Side-chain preferences of a minibinder against a DUF3224 protein

The target is a DUF3224 domain-containing protein from Pseudomonadota.

Target sequence: MKATASGRFDVKLAPEPLSEAAAASGLGRLSLDKRFHGDLDAVSQGEMLSFRSAEPGSAGYVAMERVQGSLHGRKGGFVLQHSATMTRGEAEQAIMVTPDSGTGELSGISGRLRITITAGEHFYDFDYTLP

Starting minibinder sequence: MSYVEKAKEAYLKVINNPNATLEEVKKAFAFVAGVDNYLGGYFLYEFAHSSAKDLSKEEKKKAIKEQAKIGKYFKKLKDEILERIKKLSQ

Co-folded model of the target and the binder:
């Protein structure tokens, strides 16, 4: 079964200290705390690592977040993994379900999610597959 | 007080104190670096996911330029605190 889920979400990013091993690396670490509304009615918690290059407009982040709630009325959870880059102002993103991270009624879920921010509002489009 | 102002205050407190301990200077560095990382990470998240139609090319260039100025400011503060840490750690 293939479907698309859409909606908006609220997100809180907060600074977090790096591990001792990474203290001098120049990386940034932020926690992620989200509330999804719409077709995905869920919350998530996660971690983000980021790096800002010396070249203006070039940077990247990776993140992982555990989502728990309901997707089109199906109860369960899954993990999303993010990779996003800026290359001199040109952005790319790839966000996907971590393999076999689905639980409950979402067991076997796979998919890709896209985040769009417009006028300060955060939106998602989630293309997913269930067995 | 803004996070930028708080970072400046933490920096000045140790840079203007010749008797600051290694622990005090390290704590100031961690705070200043933390603010820098937060502001940079926040900008990256918001900008990397911004709709191309929401911001013009000129608005994007302006935002990137302003963010670069903030990065240079924090680099200067961090480098000065790091130099102090090196001296106290000898």
């Amino acid at each position: 079964m293939k479907a698309t889920a859409s909606g908006r979400f609220d997100v809180k990013l907060a600074p977090e200290p790096l591990s001792e091993a990474a203290a001098a690396s120049g990386l940034g670490r932020l926690s992620l705390d989200k509330r999804f509304h719409g077709d995905l009615d869920a919350v998530s918690q996660g971690e983000m690592l980021s790096f800002r290059s010396a070249e203006p407009g070039s940077a990247g982040y990776v993140a992982m977040e555990r989502v728990q709630g309901s997707l089109h009325g199906r109860k369960g959870g899954f993990v999303l993994q993010h990779s996003a880059t800026m290359t001199r102002g040109e952005a790319e993103q790839a966000i996907m379900v971590t393999p076999d991270s689905g639980t409950g009624e979402l067991s076997g879920i796979s998919g890709r999610l896209r985040i769009t921010i417009t006028a300060g509002e955060h939106f998602y489009d989630f293309d997913y597959t269930l067995p | 007080m803004s996070y930028v102002e708080k970072a400046k205050e933490a920096y000045l407190k140790v840079i203007n104190n010749p008797n600051a301990t290694l622990e005090e200077v390290k704590k100031a560095f961690a705070f200043v670096a933390g603010v820098d990382n937060y502001l940079g990470g926040y900008f990256l998240y918001e900008f990397a996911h911004s709709s191309a139609k929401d911001l013009s090319k000129e608005e994007k260039k302006k935002a990137i330029k302003e963010q670069a100025k903030i990065g240079k400011y924090f680099k200067k503060l961090k480098d000065e605190i790091l130099e102090r840490i090196k001296k106290l750690s000898q």

Every structure and outcome described here reflects a computed view of the interface, and none is a laboratory measurement.

The first variant applies E46N to the starting design, the initial template, and predicted affinity is essentially unchanged. E46, on binder helix 2, forms a hydrogen bond with target H122, whereas the shorter asparagine only brushes target I117 and H122. The lost bond appears dispensable, or is offset by a new one from binder S51 to the target I117 backbone. The template keeps E46.

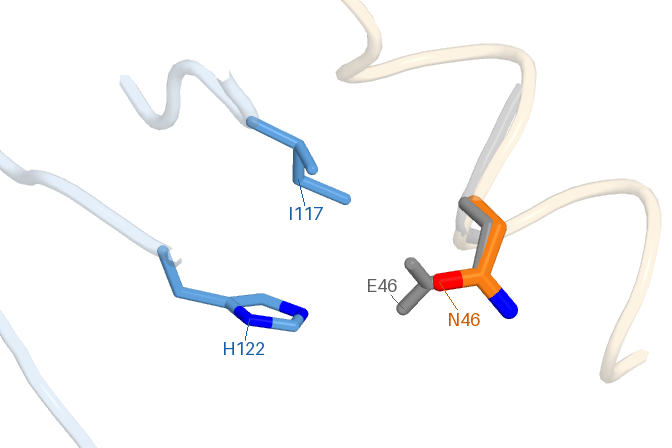
Binder edit E46N beside target I117 and H122, with the old side chain in gray, the new one in orange and target residues in blue. Each close-up shows one of several predicted models, with close polar atoms joined by dashes; the text goes by what most predictions agree on, which may be fewer bonds.

The Y45M variant is expected to be a weaker binder. In the template, this helix 2 tyrosine lies against target L13, M48, Y61 and I117 and hydrogen bonds to target K34. With methionine, the binder cannot be placed reliably, so the new contacts are unknown. A flexible chain may substitute poorly for a broad ring on this largely hydrophobic surface, and Y45 stays.

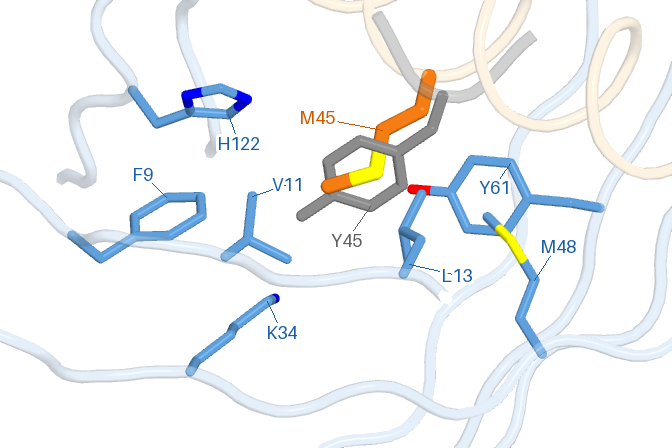
Binder edit Y45M among target residues including L13, K34, M48 and Y61.

H49S, a turn further along the helix, is predicted to impair binding. Binder H49 hydrogen bonds to target Y61 and Q93, rests against target I115 and I117, and pairs its backbone with that of I117. The modelled serine complex is too uncertain to interpret, but serine is probably too short to span these polar and nonpolar partners. The edit is set aside.

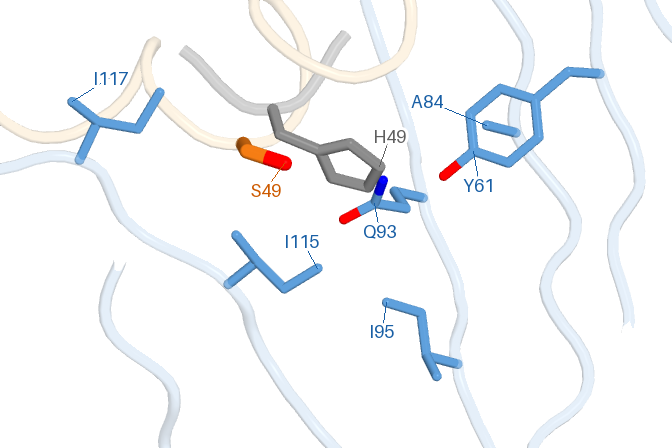
Binder edit H49S among target residues including Y61, Q93, I115 and I117.

With G34M, predicted affinity increases greatly. Glycine at this helix 2 position hardly reaches target P15, while methionine extends along target P15, E16 and P17. Elsewhere, binder Y3 gains contact with target P15 and binder N37 hydrogen bonds to target R52, although binder A68 leaves target P56. Covering the nonpolar proline rings is a likely source of the gain, and methionine also suits a helix better than glycine. This variant becomes the template.

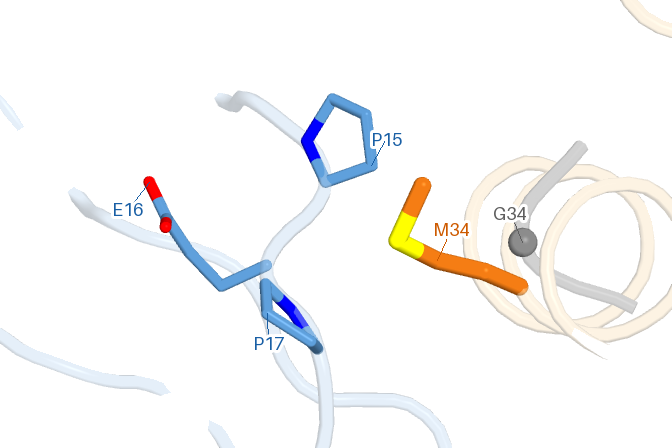
Binder edit G34M beside target P15, E16 and P17.

Y3I, on binder helix 1, leaves the modelled interaction about as strong as in the new template. Isoleucine meets target P15 as tyrosine does, suggesting that this contact has no need of an aromatic ring. Y3 is retained.

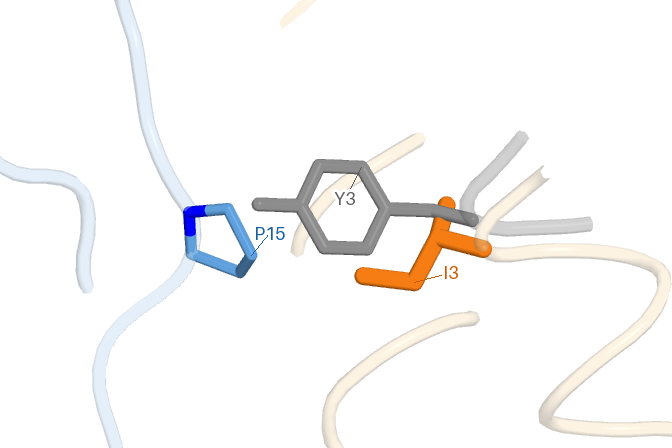
Binder edit Y3I beside target P15.

For F47W, predicted affinity is lower. Both aromatic side chains lean from helix 2 onto target M86, so the local contacts do not explain the difference. Binder D54 does lose its hydrogen bond to the target A119 backbone, which may mean that the larger ring shifts the neighbouring binder loop. The template keeps F47.

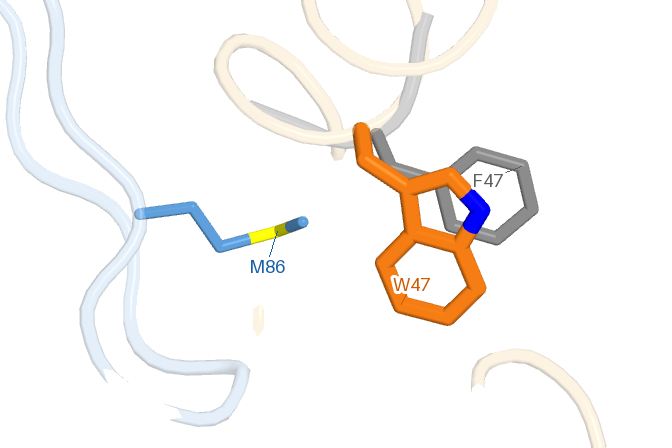
Binder edit F47W beside target M86.

The N37G variant is expected to be a stronger binder. N37, on helix 2, contacts target L27 and hydrogen bonds to its backbone and to target R52, whereas glycine only grazes target L27, G28, L30 and S50. Binder F29 now meets target A24, binder Q67 hydrogen bonds to target R52, and binder A68 returns to target P56, while binder Y38 loses its hold on target L13. Removing the side chain may let the binder settle more favorably as a whole. G37 joins M34 in the template.

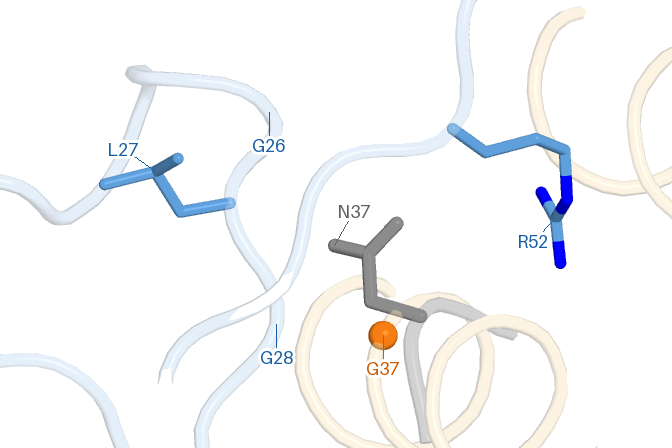
Binder edit N37G beside target G26, L27, G28 and R52.

When D36N and Y45F are made together, the modelled interaction gets weaker. On helix 2, the salt bridge from binder D36 to target R52 gives way to a hydrogen bond from neutral asparagine. Phenylalanine at binder position 45 adds contacts with target F9, I115 and I117 but lacks the hydroxyl that bonds to target K34. Binder F29 also parts from target A24. The lost charge is a plausible cause, but the edits cannot be separated, and neither is kept.

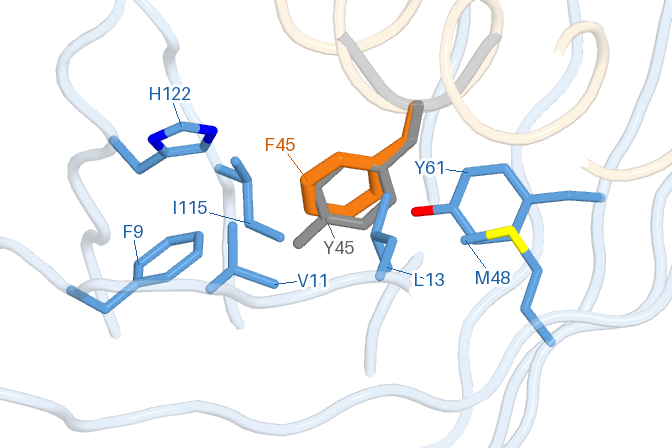
Binder edit Y45F among target residues including F9, L13, M48, Y61 and I115.

Combining L44M with I64V makes little difference to predicted affinity. Methionine on helix 2 preserves the leucine's contacts with target A59, G60, Y61 and M86 and extends to A84 and T85. Valine on helix 3 stays against target P56 and G57 but no longer reaches M86. Both edits may be neutral, or their effects may cancel, and the template is unchanged.

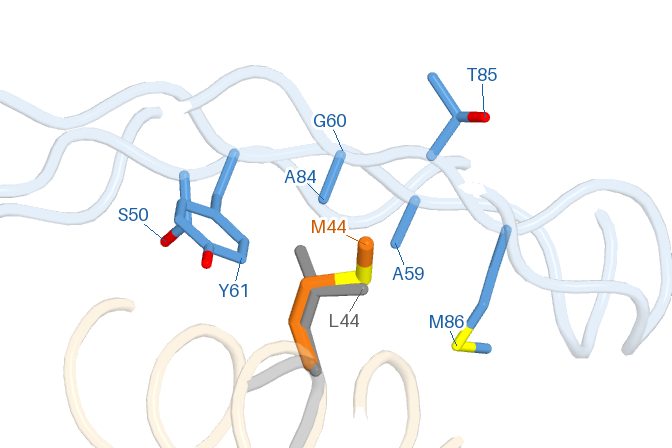
Binder edit L44M among target residues including A59, Y61, A84 and M86.

The variant carrying E46Y and E80Q is expected to bind about as well as the template. At binder position 46, a hydrogen bond to target H122 is exchanged for contact with target I117. Binder Y45 gives up its bond to target K34, bonds to H122 instead and gains contact with I117, which may compensate. Neither residue at position 80, on binder helix 3, engages the target consistently. Both edits are left out.

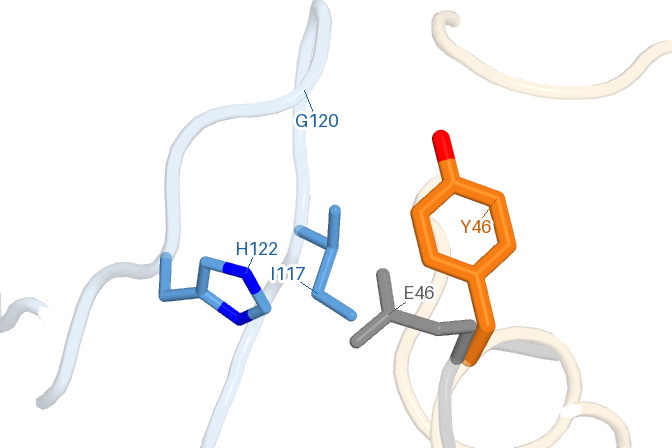
Binder edit E46Y beside target I117, G120 and H122.

M34G restores the starting residue, now in the presence of G37, and predicted affinity decreases sharply. The contacts with target P15, E16 and P17 disappear, as does a backbone hydrogen bond between binder D36 and target R52. New interactions of binder S51 and D54 around target I117 and T118 evidently fail to compensate. The reversal supports a major role for M34, which remains in the template.

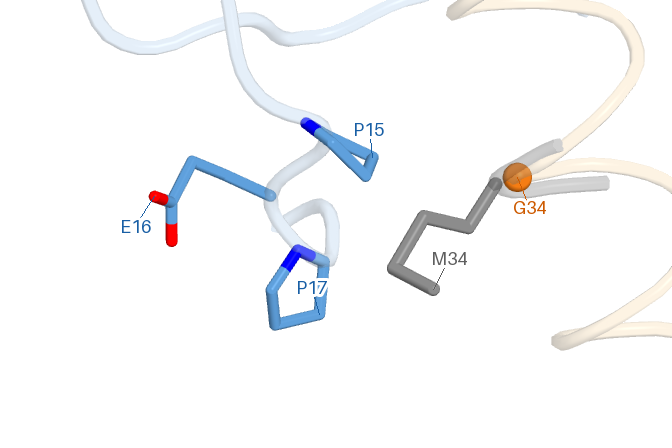
Binder edit M34G beside target P15, E16 and P17.

Repeating E46N on the current template again leaves predicted affinity about level. The hydrogen bond to target H122 is lost, while binder Y45 trades target K34 and M48 for V11, I117 and H122. This region seems to allow several comparable arrangements, and the edit is not adopted.

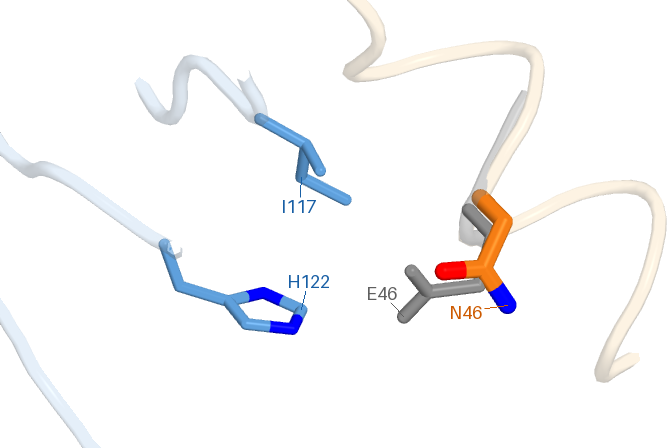
Binder edit E46N beside target I117 and H122.

Y3H has no appreciable effect on predicted binding. Unlike tyrosine and isoleucine, histidine makes no lasting contact with target P15. The similar outcomes for all three residues suggest that binder position 3 contributes little, and the template keeps its tyrosine.

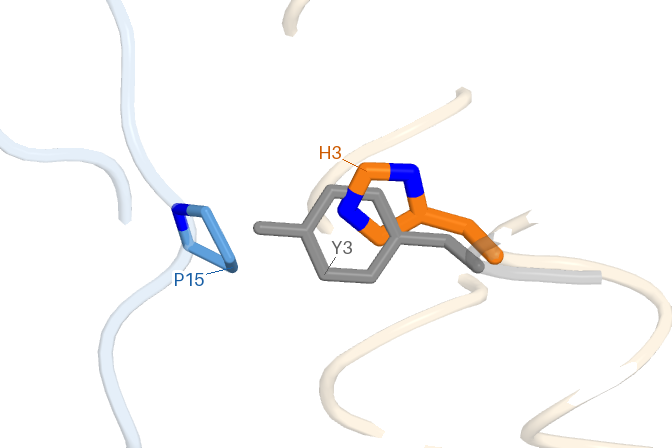
Binder edit Y3H beside target P15.

With D54S, in the binder loop after helix 2, the modelled interaction is about equally strong. Serine preserves the hydrogen bond to the target A119 backbone but loses contact with target T118, which gains a hydrogen bond from binder S51. A small polar residue thus seems sufficient without a negative charge. The template stays as it is.

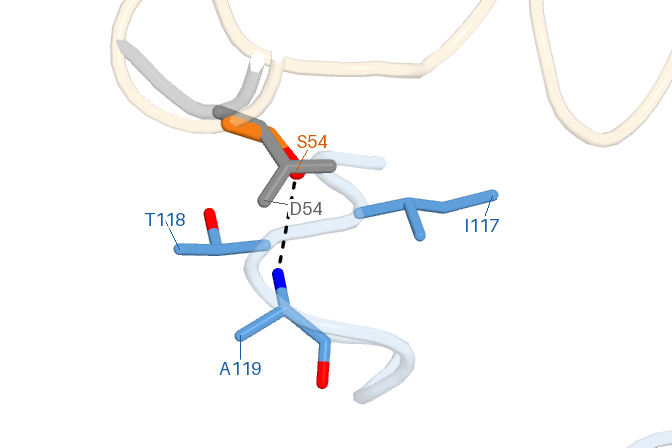
Binder edit D54S beside target I117, T118 and A119.

M34D is predicted to impair binding. Aspartate retains contact with target P17 but loses P15 and E16. A short, charged side chain probably covers the prolines poorly, and it may also be repelled by target E16. Partial coverage would fit a penalty smaller than that of glycine. M34 is kept.

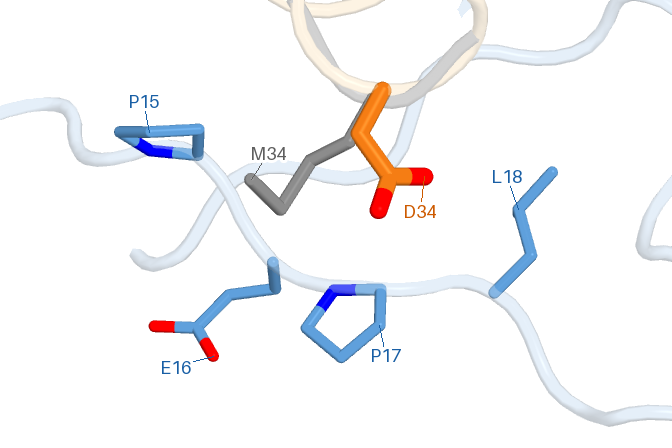
Binder edit M34D beside target P15, E16, P17 and L18.

For the helix 2 pair Y42K and A48V, predicted affinity is higher. Binder Y42 rests on target L13, whereas lysine only skims L13 and L30. Binder A48 scarcely reaches target M86, A91 and Q93, whereas valine sits against target A84 and A91. Binder Y45 gains contact with target I117 and H122, and binder F47 with target G89. The hydrogen bonds from binder Y45 to target K34 and from binder E46 to target H122 are lost, along with the packing of binder H49 against target Y61. Better filling by valine is a plausible explanation, but neither edit is tested alone. Both are carried forward.

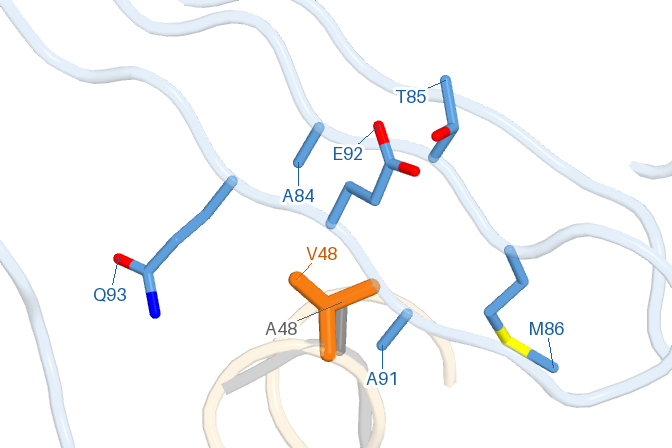
Binder edit A48V among target residues including A84, M86, A91 and Q93.

The best design overall therefore combines G34M, N37G, Y42K and A48V. It is expected to be a much stronger binder than the starting design, and its interface is modelled with confidence.

Final minibinder sequence: MSYVEKAKEAYLKVINNPNATLEEVKKAFAFVAMVDGYLGGKFLYEFVHSSAKDLSKEEKKKAIKEQAKIGKYFKKLKDEILERIKKLSQ

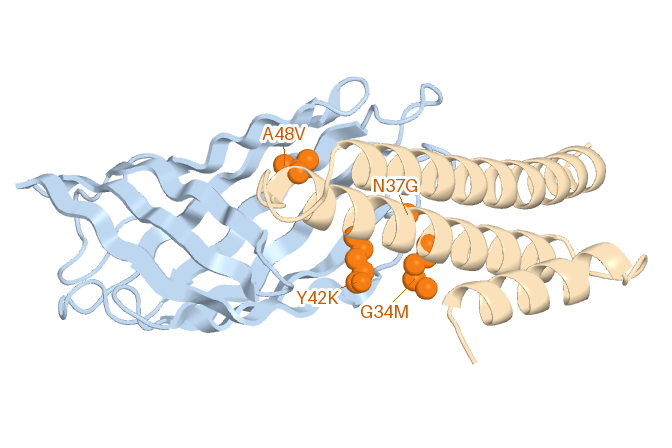
The whole final complex, with the target in pale blue, the binder in pale orange and the side chains that differ from the start as orange spheres.

Against this target, the predictions favor an interface carried by binder helix 2. They prefer a long nonpolar side chain at position 34 over target P15 to P17, and glycine rather than asparagine at 37. They also favor tyrosine at 45 against target L13, M48 and Y61, phenylalanine at 47 against target M86, and histidine at 49 to bond with target Y61 and Q93. Valine at 48 is favored together with lysine at 42. Binder Y38 and L44 add hydrophobic contact, with support from I64, Q67 and A68 on helix 3, while positions 3, 46 and 54 tolerate the substitutions examined.

The predictions argue against glycine or aspartate at binder position 34, methionine at 45, tryptophan at 47 and serine at 49. They also disfavor removing the charge of binder D36, which pairs with target R52, together with the hydroxyl of binder Y45. Overall, they favor well-fitted nonpolar side chains around these polar anchors, while hydrogen bonds such as those to target K34 and the L27 backbone can be given up.